Designing a minibinder against a DUF6438 domain-containing protein from Halanaerobium saccharolyticum

Target sequence: MFKKISLERTACYGHCPIYKLDIFADGKVNYFGELFVRIEGFKSWQLSAESIEKLNEVIYKYDYFNIKEQMVTMMSSDSPSCITEIKMDDGRERKIKNDYGCNQWPLKLKAFENRIDKIVNSEQYVNEDE

Starting binder: GDAEFDRRVRETKAAAREALRLLDRYGVTPDDRQAAANIRKLLDRVENEPRSSIGRSLKYLAAIAGMAIRHMRRRAQ

Predicted starting complex, target first:
Amino acid sequence: MFKKISLERTACYGHCPIYKLDIFADGKVNYFGELFVRIEGFKSWQLSAESIEKLNEVIYKYDYFNIKEQMVTMMSSDSPSCITEIKMDDGRERKIKNDYGCNQWPLKLKAFENRIDKIVNSEQYVNEDE
Amino acid sequence: GDAEFDRRVRETKAAAREALRLLDRYGVTPDDRQAAANIRKLLDRVENEPRSSIGRSLKYLAAIAGMAIRHMRRRAQ
């Protein structure tokens, strides 16, 4: 079971949402919106037991702790990164900086990162459309 | 320490102002205009908010300013 999940989306050249989530084992989520989000600043909310369970399921399903790097064949310095850090109650810890301007990491890592946002519903504060 | 943080603030502000100067001279795309807006907003935060609260803004300002400088210098060639 996770003790803490952190997800940060960083700056790009252009219009990219910049924010950080801290998600705790008890389901508390801390959000900080920096730029290009609907809500700037700090927000906090509580996840349901179902959402906490889904977070543990996707960590396992996407095999986060065993995702392997790929040969880098492209790089751009204009792209944002998604930085994840996950600490498990069994002592495992991993931090991955997924630079979207290169192909160092497989596409499933990006899918996993997007699943975190969906499960916790960070879109309520990030998505400028709503 | 404190001296290193203060140096980073001064260097980042200088980079931000250089980026804005280059964007004013060479900027032509929607992304260039957006970068200028981003830099102005973050520079305002760094200049006007308490020192204890600007660390994240400073990091993002440095990143965007660096991107802008690189882009505009290439365009000037």

All structures and changes in binding described here are computed predictions, and none has been confirmed by measurement.

1. Q: In the starting binder, N38 hydrogen-bonds to the backbone of target G14 and rests on L35 and F36. R56 lies on target F32 near the like-charged K20, and A68 grazes target Y13. Does N38Q/R56E/A68Q leave binding intact?

A: No, it is predicted to impair binding. The variant cannot be placed reliably on the target, so no single change can be blamed. The starting binder remains the current lead.

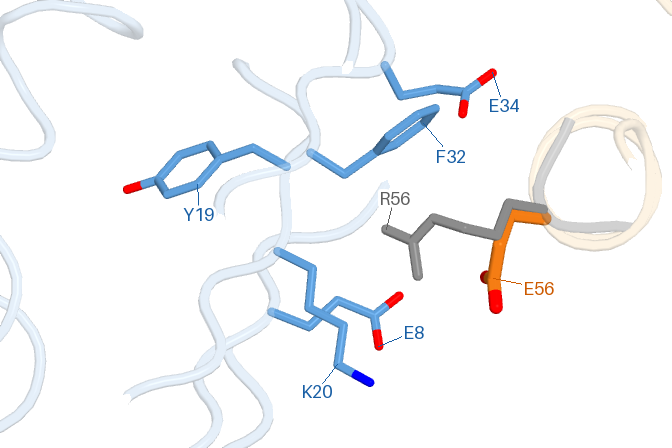
R56E near target K20, F32 and E34, with the old side chain gray, the new one orange and target residues blue. Throughout, dashed lines are the polar contacts of just the one model drawn; the text follows the consensus of the predictions, so the two can differ.

2. Q: N38D alone puts a charge on the helix 2 residue facing target G14, L35 and F36. Does it hurt or help?

A: It helps greatly in the prediction and becomes the current lead. D38 stays against target F36, and both it and binder Q34 now hydrogen-bond to target H15. The carboxylate probably suits that histidine, offsetting binder K41's lost contacts with target L35 and E40.

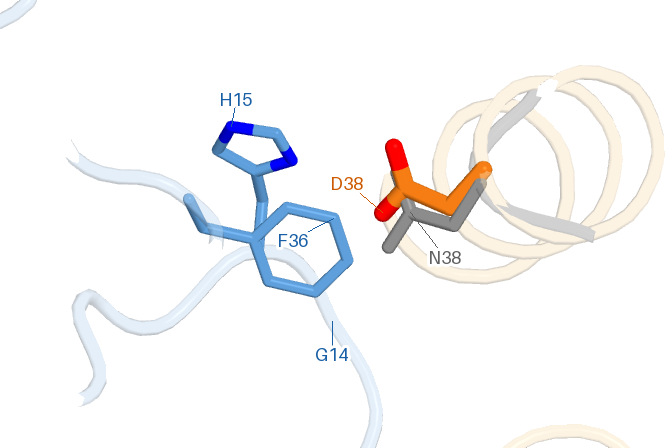
N38D with target G14, H15 and F36.

3. Q: D38G removes the side chain touching target H15 and F36. Which way does binding move?

A: Upward: predicted binding improves, and G38 is carried forward. The glycine only brushes target L35 and F36, but the binder shifts, bringing its D31 and Q34 against target G14. Room for helix 2 to settle may be worth more than the aspartate's hydrogen bond.

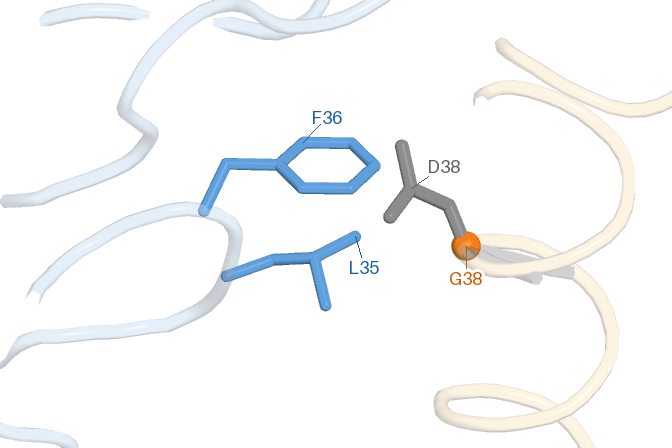
D38G with target L35 and F36.

4. Q: Binder K41 touches target L35 and pairs with E40. On helix 3, A63 has no steady partner and I64 rests on target A11. Would K41M/A63L/I64F mature affinity?

A: Yes, predicted affinity rises, and all three changes join the current lead. F64 spans target A11, L35 and F36, while M41 and L63 make only glancing contact. An aromatic ring covering this hydrophobic patch is a plausible cause, though I64F is not tested alone.

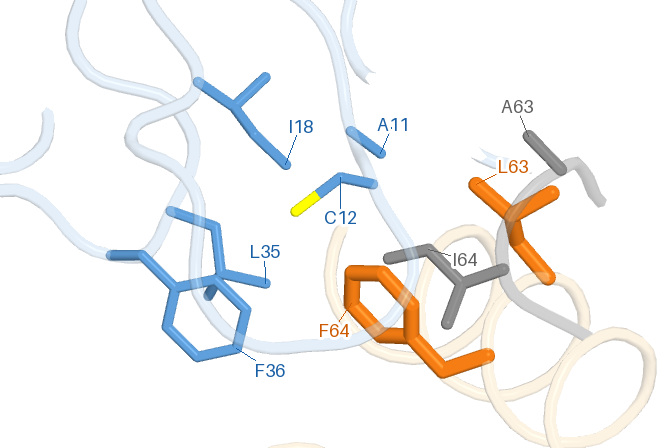
I64F and A63L with target A11, L35 and F36.

5. Q: Binder Q34 lies against target G14 and H15, hydrogen-bonding to the H15 backbone. L63 grazes target A11, and R70 forms a salt bridge with target D78. Does Q34L/L63Q/R70F leave binding intact?

A: No, predicted binding suffers badly. L34 still sits on the same target loop and Q63 still grazes A11, but F70 finds no steady partner. Losing the charge opposite target D78 may contribute, although the three effects cannot be separated.

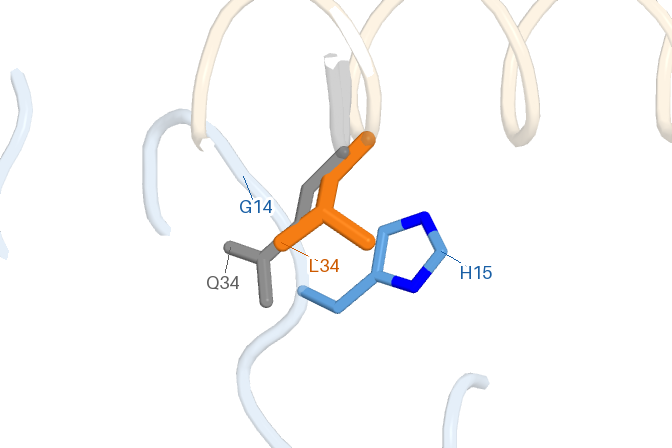
Q34L with target G14 and H15.

6. Q: Binder Y60, on helix 3, packs against target strand residues I18, E34 and L35 and hydrogen-bonds to E34. Does Y60S hurt or help?

A: It hurts severely in the model. S60 hardly reaches target I18 and E34, and binder R56 also loses contacts with E34. Serine keeps a hydroxyl, but apparently lacks the ring needed to cover the surface and carry that hydroxyl to its partner.

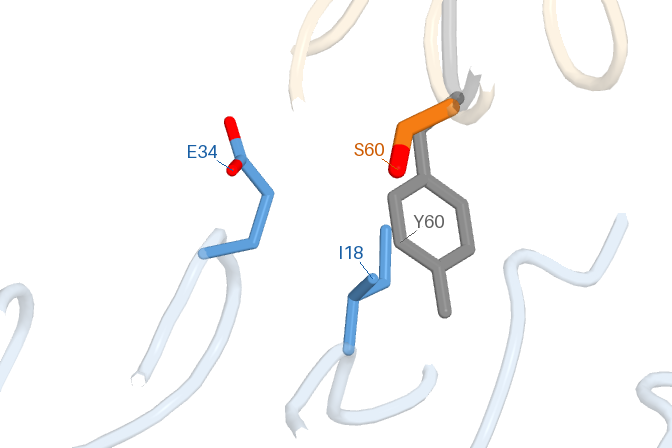
Y60S with target I18 and E34.

7. Q: Q34N shortens the amide that lies on target G14 and H15 and bonds to the H15 backbone. Which way does binding move?

A: No clear shift is predicted, and Q34 stays. N34 keeps the packing without the hydrogen bond, suggesting that this bond adds little.

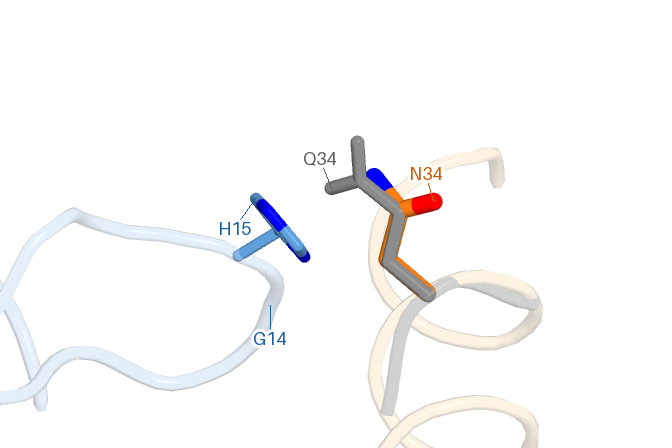
Q34N with target G14 and H15.

8. Q: Binder R74, near the end of helix 3, only brushes target S77. Would R74Y mature affinity?

A: No, predicted affinity stays about flat, and R74 is kept. Y74 has no steady target contact, so this position probably lies too far out to matter much.

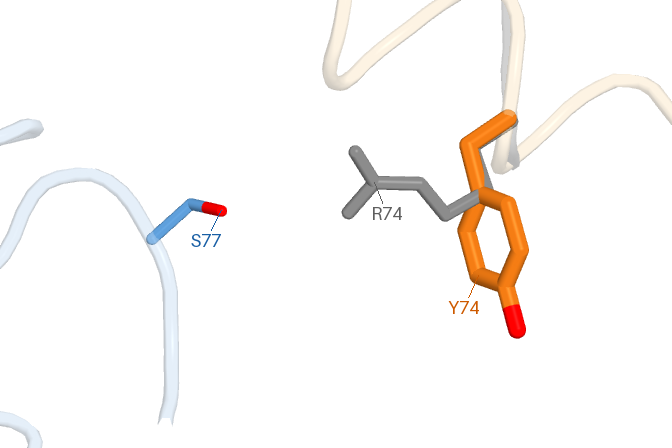
R74Y with target S77.

9. Q: Binder D32, on helix 2, hydrogen-bonds to target Y13. Does D32N leave binding intact?

A: No, it is predicted to impair binding. N32 keeps the bond, but binder D31 and Q34 lose contacts with the target's Y13–H15 loop. A charged carboxylate may hold the tyrosine more firmly than a neutral amide does.

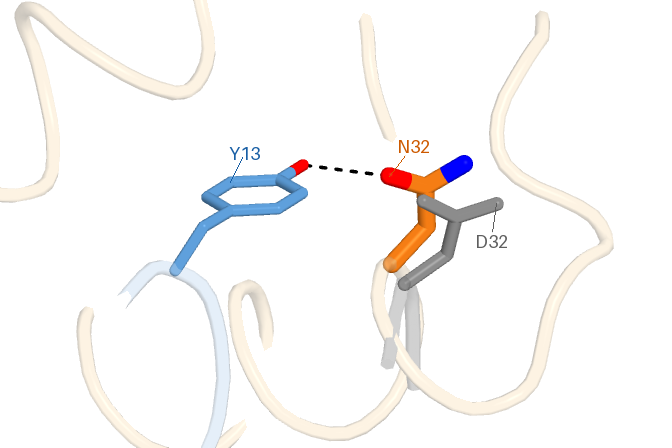
D32N with target Y13.

10. Q: Binder A35 sits against target Y13. Does A35Y hurt or help?

A: It hurts predicted binding greatly. Y35 touches target Y13 and G14 and hydrogen-bonds to the C12 backbone, yet binder D31 and Q34 lose contacts with that loop. The large ring probably wedges helix 2 away, costing more than its own contacts supply.

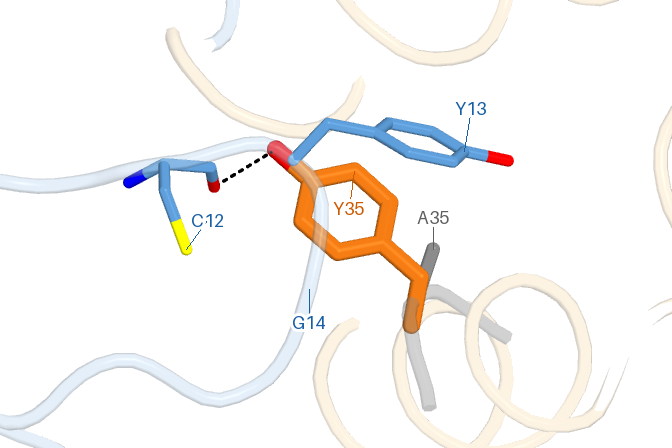
A35Y with target C12, Y13 and G14.

11. Q: Three binder residues make only light contact: M41 with target L35 and F36, L63 with target A11, and M72 with target Y13. Which way does M41F/L63I/M72I move binding?

A: Downward: predicted binding deteriorates. F41 and I72 remain marginal, and I63 loses its steady touch on the target. These small differences do not explain the decline.

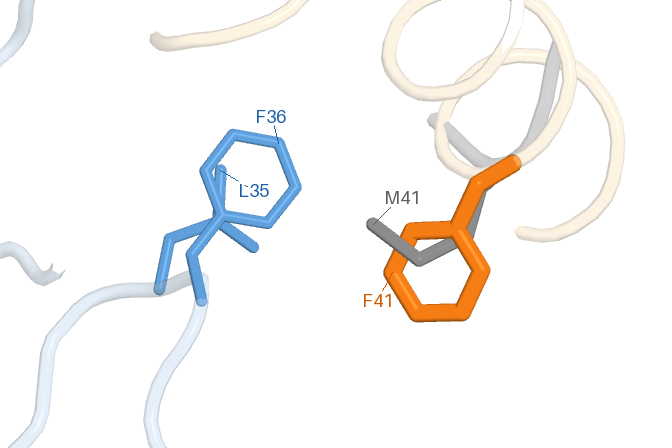
M41F with target L35 and F36.

12. Q: Binder L58 has no steady target contact, H71 rests on target Y13 and hydrogen-bonds to D78, and R74 brushes target S77. Would L58V/H71R/R74A mature affinity?

A: No, predicted affinity is about level, and the current lead stands. R71 keeps target Y13, forms a salt bridge with D78 and bonds to the S77 backbone. V58 and A74 have no steady partners. The added polar contacts bring no evident net gain.

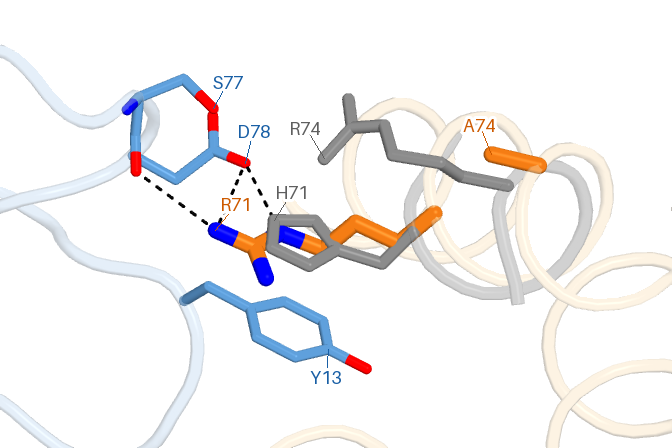
H71R and R74A with target Y13, S77 and D78.

13. Q: Binder Q34 contacts target G14 and H15, M67 packs on target C12, Y13 and D78, and H71 touches target Y13 and D78. Does Q34L/M67R/H71M leave binding intact?

A: No, predicted binding falls sharply, and no dependable bound arrangement emerges. Three residues around the target's Y13 loop change at once. Putting a charge in the methionine's place may be costly, but that remains a guess.

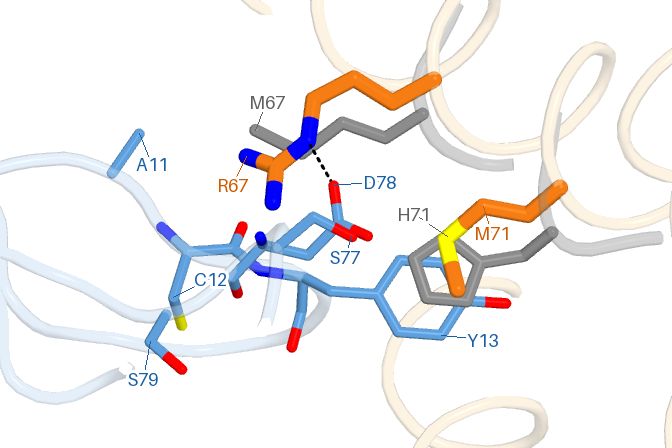
M67R and H71M with target C12, Y13, S77 and D78.

14. Q: Binder L42 rests on target L35, while R45 and R70 form salt bridges with target E40 and D78, respectively. Does L42F/R45K/R70K hurt or help?

A: It hurts greatly in the prediction. F42 and K70 keep their partners, but K45 no longer holds target E40, and binder F64 slips off target A11. Lysine's shorter reach at 45 or crowding by F42 could be responsible.

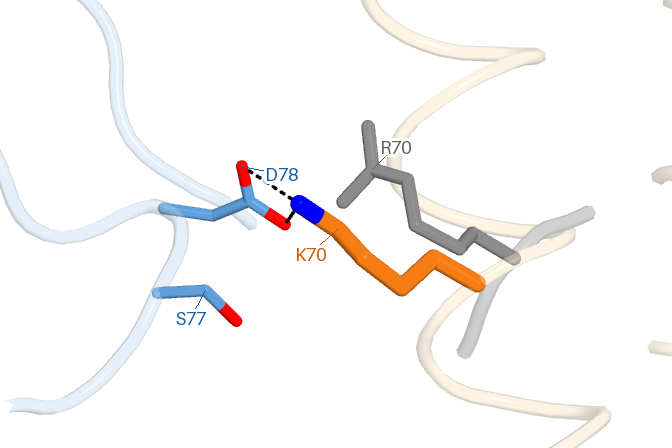
R70K with target S77 and D78.

15. Q: Binder L23, on helix 1, just grazes target Y13. Which way does L23I move binding?

A: Predicted binding barely moves, and L23 stays. I23 makes the same faint contact, as might be expected for a similar side chain at the rim.

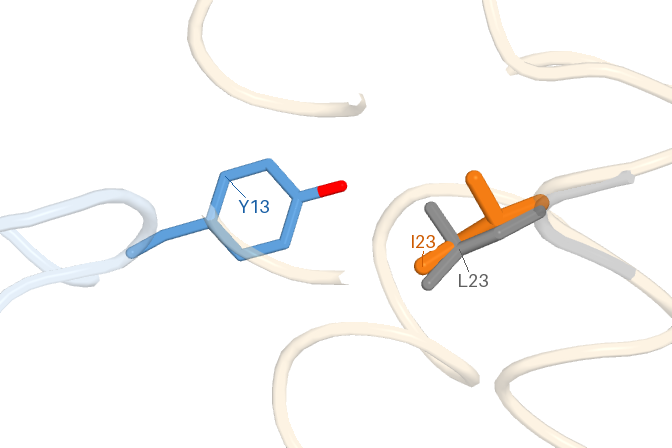
L23I with target Y13.

16. Q: Binder D31 and A35 both rest on target Y13, and Y60 covers target I18, E34 and L35. Would D31L/A35Y/Y60L mature affinity?

A: No, it erodes predicted affinity severely. L31 touches target Y13 and G14, and Y35 bonds to the loop backbone, but binder Q34 loses its contacts there. L60 scarcely reaches target E34. This fits the earlier losses from enlarging 35 and shrinking 60, and leaves the effect of D31L unknown.

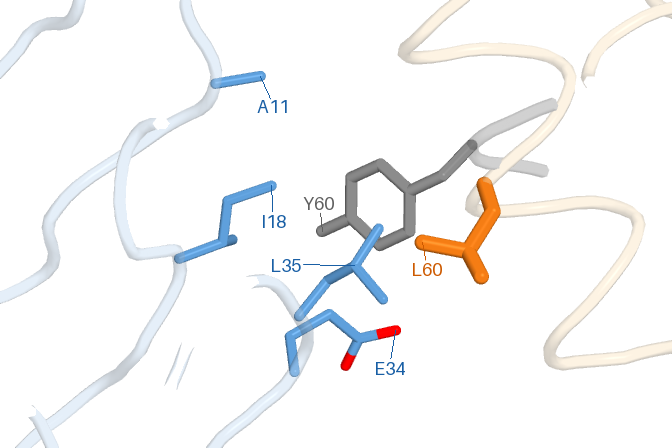
Y60L with target I18, E34 and L35.

17. Q: Binder H71 packs on target Y13 and hydrogen-bonds to D78. Does H71R alone leave binding intact?

A: Yes, predicted binding is essentially untouched, and H71 is retained. R71 again keeps target Y13 while adding the D78 salt bridge and a bond to the S77 backbone. The cost of ordering and desolvating a long charged side chain may cancel those gains.

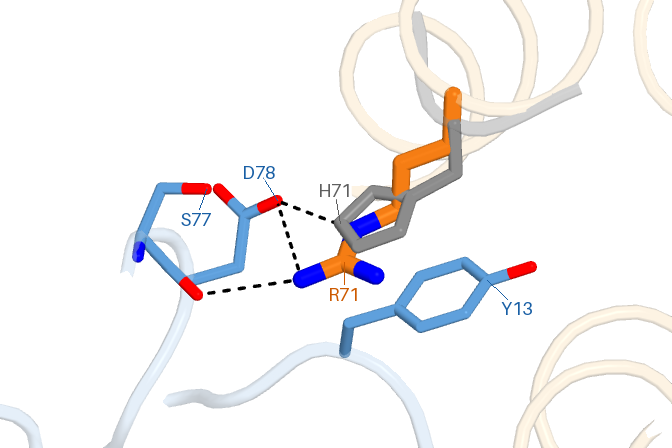
H71R with target Y13, S77 and D78.

18. Q: Binder G38 lies within grazing distance of target F36. Does G38V hurt or help?

A: It hurts predicted binding badly. V38 packs on target F36, but binder F64 loses target A11 and L35. The branched side chain seems to take up room needed for close approach, in keeping with glycine's advantage over aspartate.

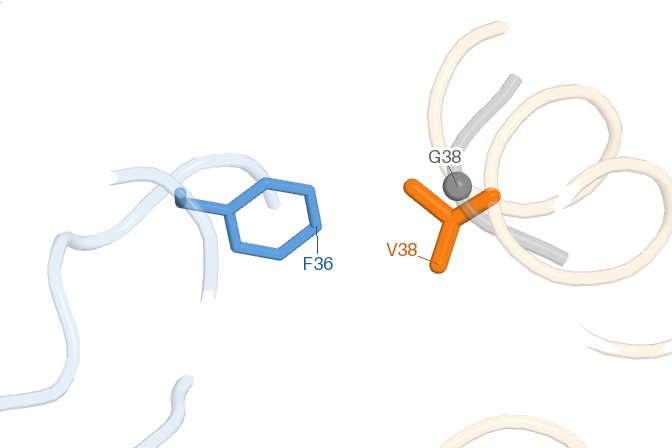
G38V with target F36.

The best design overall is variant 4, which carries N38G/K41M/A63L/I64F relative to the start. It is predicted to bind far better than the starting binder, and its interface is modelled with confidence.

Final binder: GDAEFDRRVRETKAAAREALRLLDRYGVTPDDRQAAAGIRMLLDRVENEPRSSIGRSLKYLALFAGMAIRHMRRRAQ

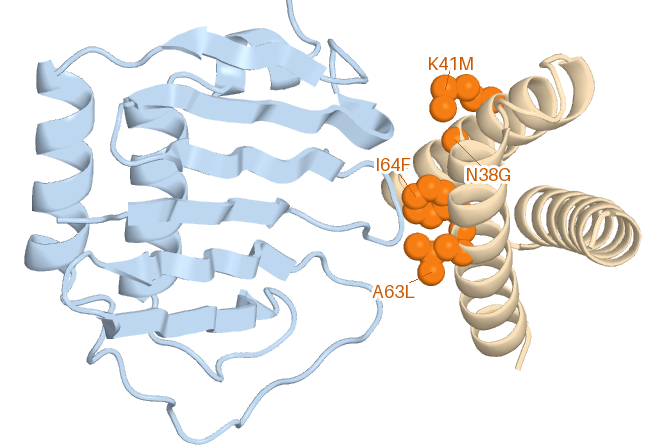
The final complex, with the target pale blue, the binder pale orange and the side chains that differ from the start shown as orange spheres.

What does this target want from a binder? The predictions favor a close fit of helix 2 against the target's A11–H15 loop and neighboring F36. That means glycine at binder 38, alanine at 35 and aspartate at 32 to bond with target Y13. Either glutamine or asparagine serves at 34.

On helix 3, they favor tyrosine at binder 60, covering target I18, E34 and L35. The best design also has F64 over target A11, L35 and F36, with M67 against C12 and Y13 and L42 on L35, though none of these is tested alone. Basic binder residues meet the target's acids, R45 and R56 at E40 and R70 at D78, but their separate worth is likewise uncertain. Histidine and arginine do about equally well at 71, and the changes tried at 23 and 74 matter little.

The predictions argue against adding bulk at binder 35 or 38, shrinking Y60 and neutralizing D32. They also warn against judging a side chain by its own new contacts, since it can gain some while its neighbors lose theirs.